A glutamate on one strand of the target, a phosphoribosyltransferase from Pseudomonadota, lay against the CDR3 loop of the starting nanobody, in a site that also contained arginines and leucines. All structures and binding outcomes described here were computed, not measured.

Target sequence: MTSPAGLQTTIYDTAALERVLDAMAVALMPKLHGAAGVTLVGVRRRGAPLSDWLLARLQTLLPGADIARLDLLIKRYADDLTLLHPETRLTEQPEHADIDLAGRTIVVVDDVLYKGFSLNKAVQYLLAKGGSQILTAVLVDRACATLPIHADVAGLTLQVAPAHIVECHVPPFELTFQIVLVQPAAV

Starting nanobody: EVQLVESGGGVVQPGGSLRLSCAASGFTFSINNMYWYRQAAGIERELIASISSSGNAEYVDSVKGRFTISRDNSENTMYLQMNSLRAEDTGLYYCAARQYYDGGTPDIDYWGQGTLVTVSS

Predicted structure:
Amino acid sequence: MTSPAGLQTTIYDTAALERVLDAMAVALMPKLHGAAGVTLVGVRRRGAPLSDWLLARLQTLLPGADIARLDLLIKRYADDLTLLHPETRLTEQPEHADIDLAGRTIVVVDDVLYKGFSLNKAVQYLLAKGGSQILTAVLVDRACATLPIHADVAGLTLQVAPAHIVECHVPPFELTFQIVLVQPAAV
Amino acid sequence: EVQLVESGGGVVQPGGSLRLSCAASGFTFSINNMYWYRQAAGIERELIASISSSGNAEYVDSVKGRFTISRDNSENTMYLQMNSLRAEDTGLYYCAARQYYDGGTPDIDYWGQGTLVTVSS
């Protein structure tokens, strides 16, 4: 007899998520109308392909718009497997050291807004690079942020139990574009 | 310390079979999703198969129907059964694991050293 390791359920499949991305791009459109230039900033890893997929849609909705792309690497670190150390760090890419974002409307794209640490770190960095008009777009808002940061555009808002995990499976990091609810086994 | 150790690689004729194993230690195997990556010469590693902690498997199209990923949580071991091997399956095969942190999707944090599979006539 094997004990269950936890329940994993696909709650949104690829077709549903393609429609969610369509809706996110439409929701971004009025916020970007009239902008002198737009910079989409993907929070790696999964924010990068999401940004590319939103870019493709925005190019169709806003033909001729000046839309630039860059990515930020933000990681959470743990010091052992039994204790997750909640430390969030941004690693500055050398090619971004001298970038100046003044005058651009910035859209930070991430897969999940949980407590807000990753988006907060991204916003801090972009402010230091001259950004002053910063929007946030997330595939999933957990509606449980503990920082004063929110999504200007959320693909989905999912209120699940605090112990539950919402996994955004985004190729090429996963094989299928889907959202999986993970319900860990009881302690 | 986390360790992932692959074994079972070797030289095989086209159409043949091999079974790879990945022995894991130093983390709670039973709650972690596990992954097989493949690296051909001159190419970046590619994800070819994954298996969730509850046993749900996914495959890249080029191996679907030929490869089967499985896991034994009681032995902390993941497997890849590779059937109907082709020359393009030649490469280094790595097992990988992610470490959960907060309520988001974890990144790959742990890699094995790889086991070589050569498919040649």

That glutamate was Glu167. Residues are numbered sequentially along each chain, without an antibody numbering scheme. Each trial was built on and compared with the best design so far, called the incumbent.

## Trial 1: Asn33

The first swap put arginine in place of Asn33, a CDR1 residue hydrogen-bonded to the target's Gln8. Predicted affinity decreased. Arginine made a hydrogen bond to the same glutamine, so the contacts did not explain the loss.

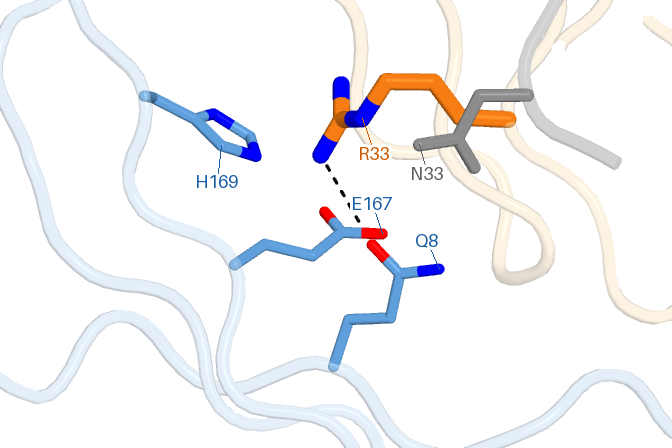
Arginine in place of Asn33, with the old side chain gray, the new one orange and target residues Gln8, Glu167 and His169 blue. These views use one predicted model apiece and draw its polar contacts as dashes; the discussion ignores those that don't recur across predictions.

## Trial 2: Ser30 and Gln99

Methionine in place of Ser30 was combined with tyrosine in place of Gln99. The CDR1 serine had grazed the target's Ala5, while the CDR3 glutamine had bonded to its Asp80 backbone and rested on Leu81. The pair was predicted to weaken binding. Met30 settled against Ala5, but Tyr99 only brushed the target's Ala78. Losing the glutamine's contacts may have outweighed gains elsewhere, although neither swap was tested alone.

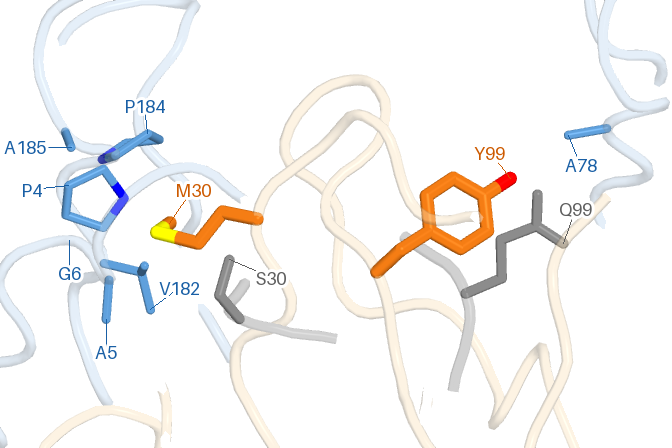
Methionine in place of Ser30 and tyrosine in place of Gln99, with target residues including Ala5, Ala78 and Val182.

## Trial 3: Tyr100

Aspartate was tried in place of Tyr100, which lay in CDR3 against the target's Ile165 and Glu167 and hydrogen-bonded to the latter. The variant was far inferior by the score. It could not be placed reliably on the target, plausibly because Glu167 repelled the new carboxylate.

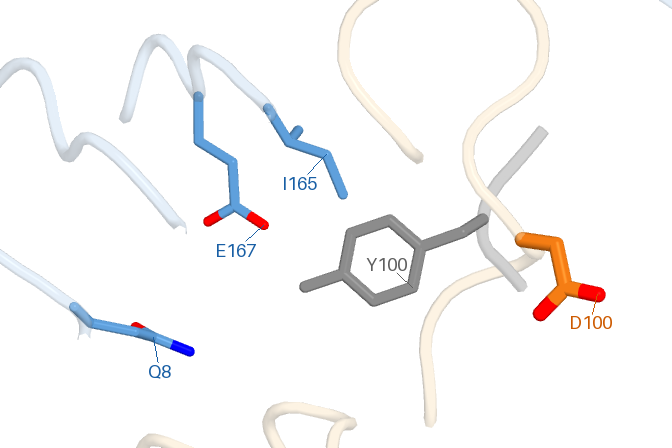
Aspartate in place of Tyr100, with target Gln8, Ile165 and Glu167.

## Trial 4: Glu58

In CDR2, glutamine went in place of Glu58, which rested on the target's Leu175 and hydrogen-bonded to Thr176 and Gln178. Predicted affinity decreased sharply, and no dependable binding geometry emerged. A carboxylate may accept those bonds better than an amide, though the contacts did not account for so large a loss.

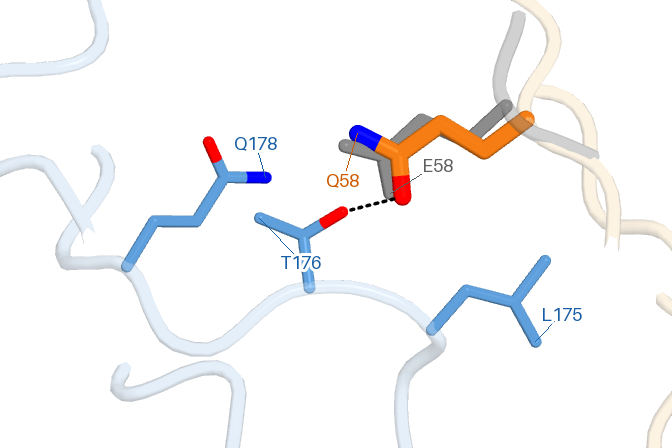
Glutamine in place of Glu58, with target Leu175, Thr176 and Gln178.

## Trial 5: Tyr110

Alanine in place of Tyr110 shortened a CDR3 side chain that leaned on the target's Leu81. This design was predicted to bind more weakly. Alanine kept no consistent contact, suggesting that the ring had usefully covered the hydrophobic leucine.

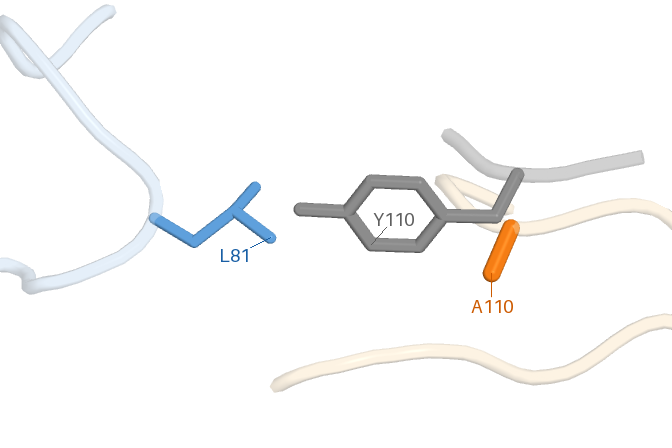
Alanine in place of Tyr110, with target Leu81.

## Trial 6: Ser54

Arginine was put in place of Ser54, a CDR2 residue with no lasting hold on the target. The swap was predicted to weaken binding greatly. The modelled complex was too uncertain to interpret, but a long, positive side chain may have been hard to accommodate here.

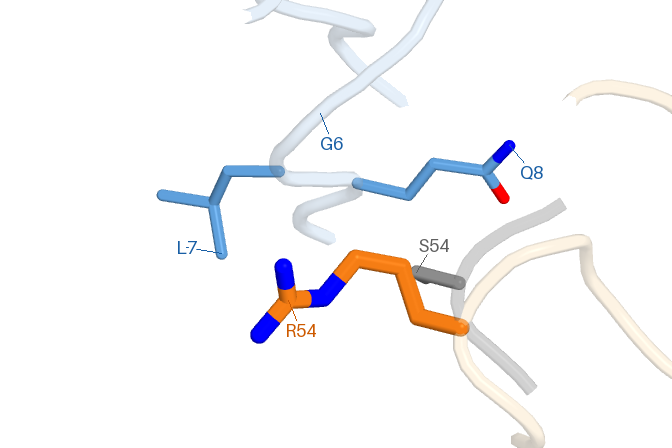
Arginine in place of Ser54, with target Gly6, Leu7 and Gln8.

## Trial 7: Arg98

Tyrosine was tested in place of Arg98 in CDR3. The arginine formed a salt bridge with the target's Glu174 and bonded to its Phe173 backbone, despite lying near the like-charged Arg46. The variant was predicted to bind far worse and had no reliable placement. Arginine's attractions probably outweighed the nearby repulsion.

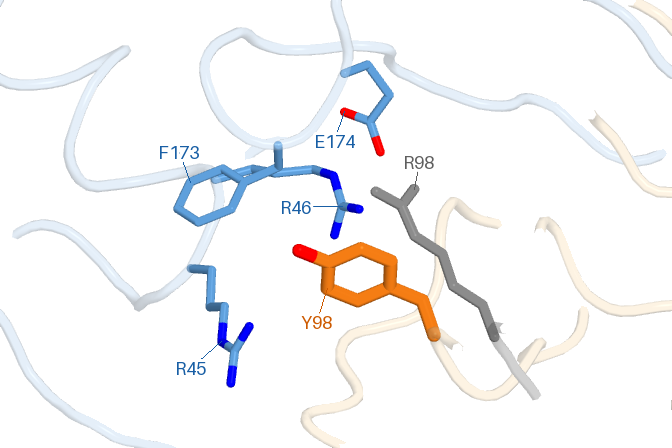
Tyrosine in place of Arg98, with target Arg45, Arg46, Phe173 and Glu174.

## Trial 8: Tyr100

Arginine in place of Tyr100 changed the side chain lying against the target's Ile165 and Glu167. Predicted affinity increased, and this variant replaced the starting design as the incumbent. Arg100 formed a salt bridge with Glu167. Together with the aspartate result, this suggested that the position rewarded a charge opposite to the glutamate's.

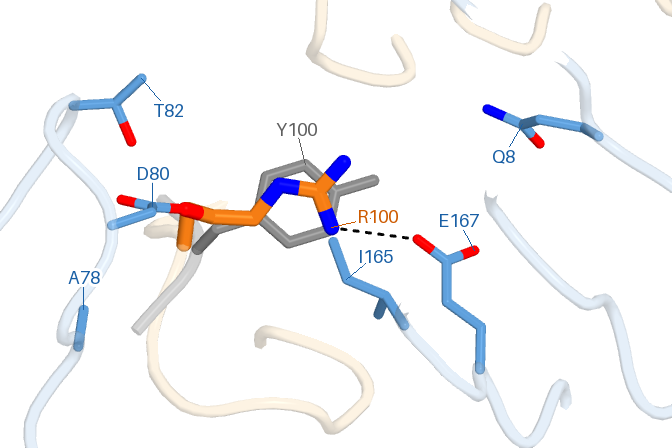
Arginine in place of Tyr100, with target residues including Ile165 and Glu167.

## Trial 9: Ser54 and Gln99

Aspartate in place of Ser54 came with threonine in place of Gln99. In the incumbent, the serine skimmed the target's Ala5, Gly6 and Gln8, and the glutamine only brushed Ala78 and His85. The combination was superior by the score, and both swaps were carried forward. Asp54 lay against Gln8 and bonded to its backbone, whereas Thr99 had no regular partner. The new bond may have helped, but CDR3 contacts also changed, and neither swap could be credited alone.

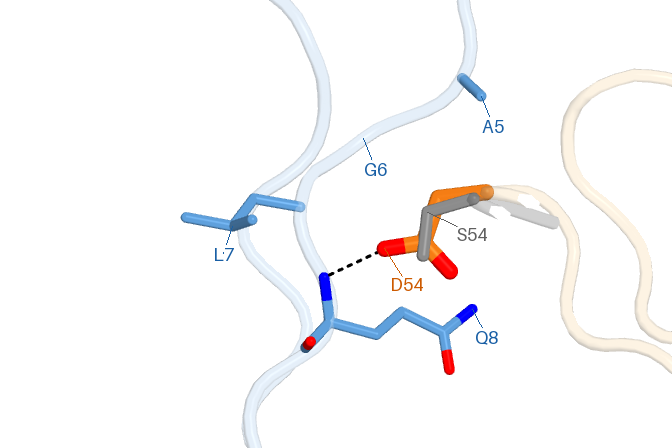
Aspartate in place of Ser54, with target Ala5, Gly6, Leu7 and Gln8.

## Trial 10: Thr105

Valine went in place of Thr105, a CDR3 residue that touched the target's Arg46 and Glu167 and bonded to its Cys168 backbone. The design was predicted to bind worse. Valine made no stable contact, and the binder's Gly103 and Pro106 lost backbone hydrogen bonds to the target. Since the two side chains are similar in shape, the missing hydroxyl was the likely cause.

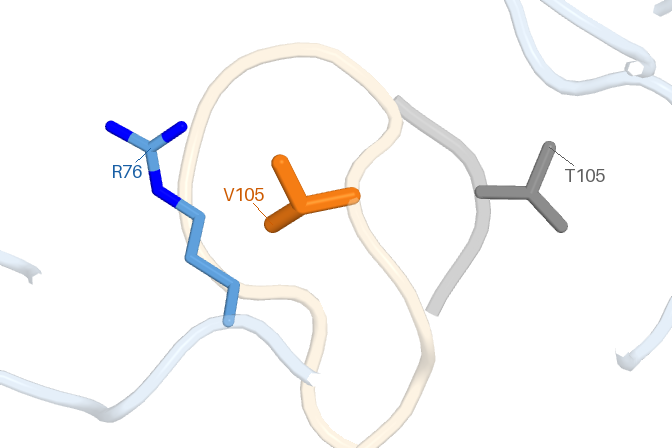
Valine in place of Thr105, with target Arg76 and the old binder laid onto the new pose.

## Trial 11: Arg98

Tyrosine in place of Arg98 was tried on the updated incumbent, where the arginine retained its bonds to the target's Phe173 and Glu174 and also rested against the phenylalanine. Predicted affinity decreased. Tyr98 merely grazed the target's Glu167, and the binder's Asp109 lost a salt bridge to target Arg45. A neutral ring apparently could not replace the charged link.

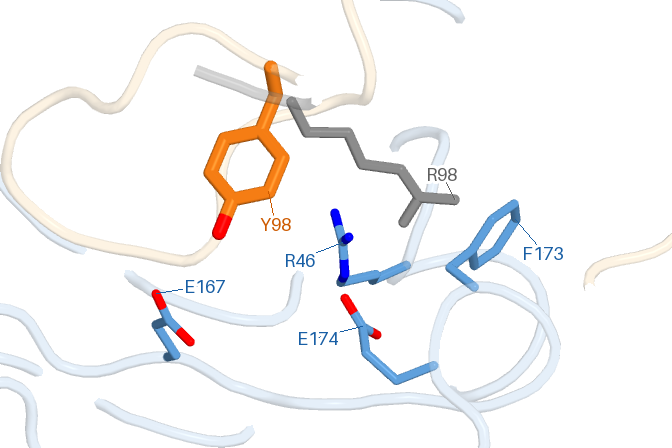
Tyrosine in place of Arg98, with target Arg46, Glu167, Phe173 and Glu174.

## Trial 12: Arg98

Glycine in place of Arg98 removed the side chain that reached the target's Phe173 and Glu174. The result was far inferior by the score, with no trustworthy arrangement of the complex. Besides giving up the salt bridge, glycine may have loosened the base of CDR3.

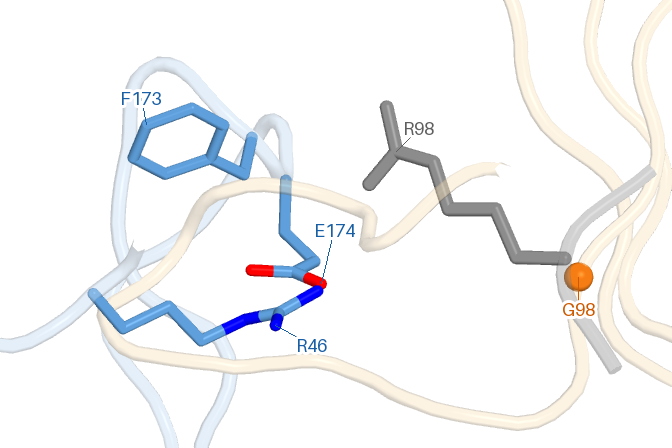
Glycine in place of Arg98, laid onto the earlier design's pose, with target Arg46, Phe173 and Glu174.

## Trial 13: Arg98

Valine in place of Arg98 set a short, branched side chain at the position that engaged the same target pair. The variant was predicted to bind far more weakly. Val98 only skimmed the target's Leu81, and the binder's Asp109 again lost its bridge to Arg45. All the replacements tried here lacked arginine's positive charge and reach, which probably explained their losses.

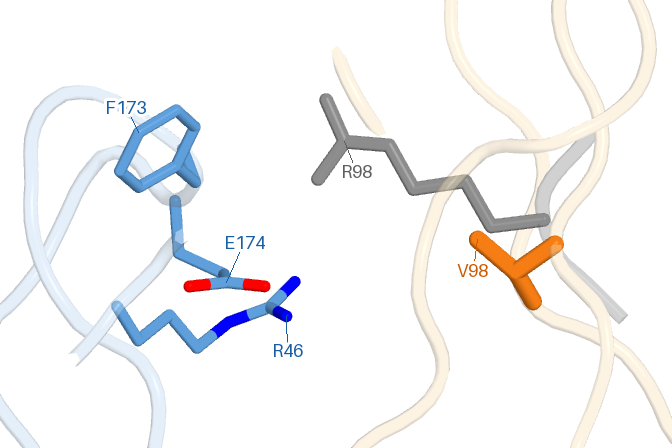
Valine in place of Arg98, with target Arg46, Phe173 and Glu174.

## Trial 14: Asn33 and Tyr101

This trial paired aspartate in place of Asn33 with phenylalanine in place of Tyr101. The asparagine had bonded to the target's Gln8, while the CDR3 tyrosine had bonded to its Arg76 and lain against Arg76 and Pro86. Predicted affinity decreased steeply. Asp33 lost the Gln8 bond and sat near the negative Glu167, and Phe101 touched Arg76 without a hydrogen bond. Repulsion, lost bonds or both could have been responsible.

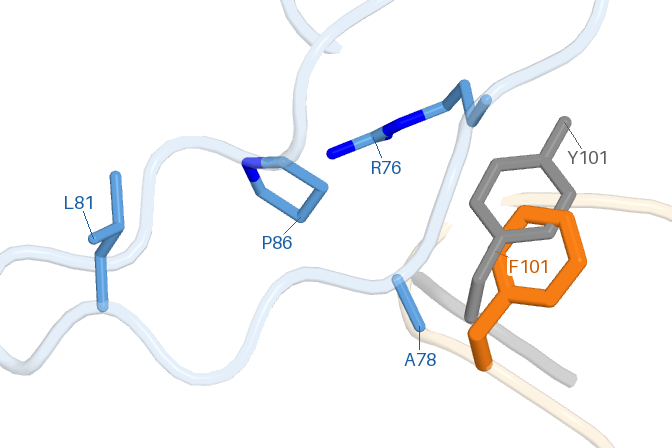
Phenylalanine in place of Tyr101, with target Arg76, Ala78, Leu81 and Pro86.

## Trial 15: Ile108

Leucine was put in place of Ile108, a CDR3 residue resting on the target's Ala78. Predicted affinity was essentially unchanged, and the incumbent stayed. Leucine lost that contact, while the binder's Tyr101 gained a bond to the target's Arg76 backbone. These changes were presumably minor or offset each other.

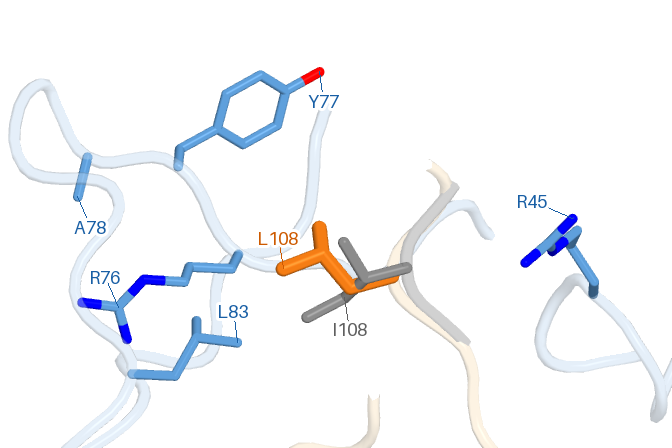
Leucine in place of Ile108, with target residues including Arg76, Tyr77 and Ala78.

## Trial 16: Ser30

Threonine in place of Ser30 added a methyl group to a residue now bonded to the target's Ser3 backbone. The variant was predicted to bind about equally well and was not retained. Thr30 only brushed Ser3 and Ala5, implying that the bond had contributed little.

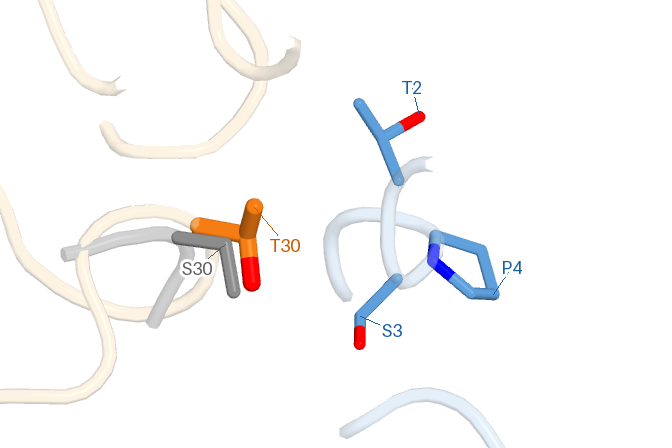
Threonine in place of Ser30, with target Thr2, Ser3 and Pro4.

## Trial 17: Gly104

Aspartate went in place of Gly104, a CDR3 residue in faint contact with the target's Ile165, Val166 and Glu167. The design was predicted to bind more tightly and became the incumbent.

The nanobody shifted, and Asp104 nestled against the target's Tyr114, Lys115 and Phe117, hydrogen-bonding to the backbone from Lys115 through Ser118. Consecutive backbone amides can cradle an anion, which probably made this a good site for a carboxylate. The binder's Thr99 and the backbone of its Arg100 also gained bonds to target Arg76, while Tyr101 ceased to lie against it, so the rearrangement may have contributed.

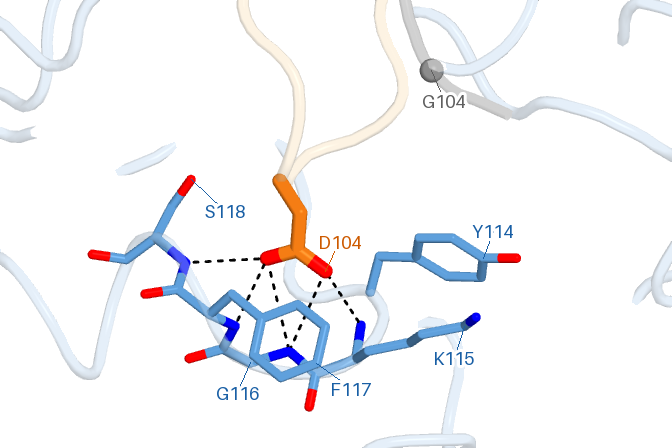
Aspartate in place of Gly104, with target Tyr114 through Ser118 and the old binder laid onto the new pose.

## Trial 18: Glu58 and Thr99

Leucine in place of Glu58 accompanied aspartate in place of Thr99. The glutamate had touched the target's Leu175 and bonded to Thr176 and Gln178, while the threonine had engaged its Arg76 and Leu81. The pair was inferior by the score. Asp99 formed a salt bridge with Arg76, but Leu58 kept only the Leu175 contact. Losing the glutamate's bonds was a plausible cause, consistent with the earlier glutamine swap, although the two effects could not be separated.

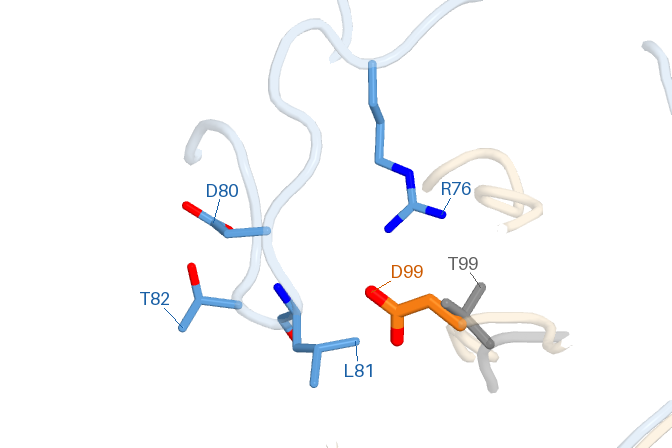
Aspartate in place of Thr99, with target Arg76, Asp80, Leu81 and Thr82.

## The resulting design

The best design overall came from trial 17 and was predicted to bind far better than the start. It carried aspartate in place of Ser54, threonine in place of Gln99, arginine in place of Tyr100 and aspartate in place of Gly104.

Final nanobody: EVQLVESGGGVVQPGGSLRLSCAASGFTFSINNMYWYRQAAGIERELIASISSDGNAEYVDSVKGRFTISRDNSENTMYLQMNSLRAEDTGLYYCAARTRYDGDTPDIDYWGQGTLVTVSS

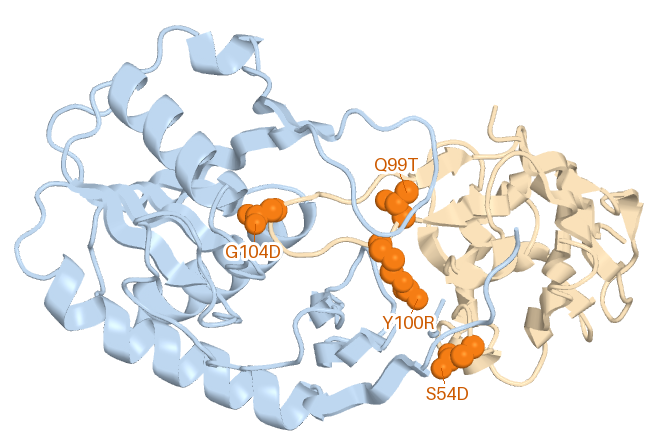
The whole final complex, with the target pale blue, the binder pale orange and side chains differing from the start as orange spheres.

The predictions favored a CDR3 whose charges matched their local surroundings: arginine at 98 for the target's Glu174, arginine at 100 for its Glu167, and aspartate at 104 for its backbone from Lys115 to Ser118. The binder's Asp107 and Asp109 also formed salt bridges at the target's Arg45 and Arg46 patch, although neither was varied. Tyrosine was preferred to alanine at 110, over the target's Leu81, and threonine to valine at 105, at least before the nanobody shifted.

In CDR2, the predictions favored glutamate at 58, facing the target's Thr176 and Gln178. Aspartate at 54, beside target Gln8, was favored in combination with threonine at 99. Conservative swaps at binder positions 30 and 108 made little difference. The predictions argued against neutral replacements for Arg98 or Glu58, arginine at 33 or 54, and acidic side chains left facing the target's Glu167.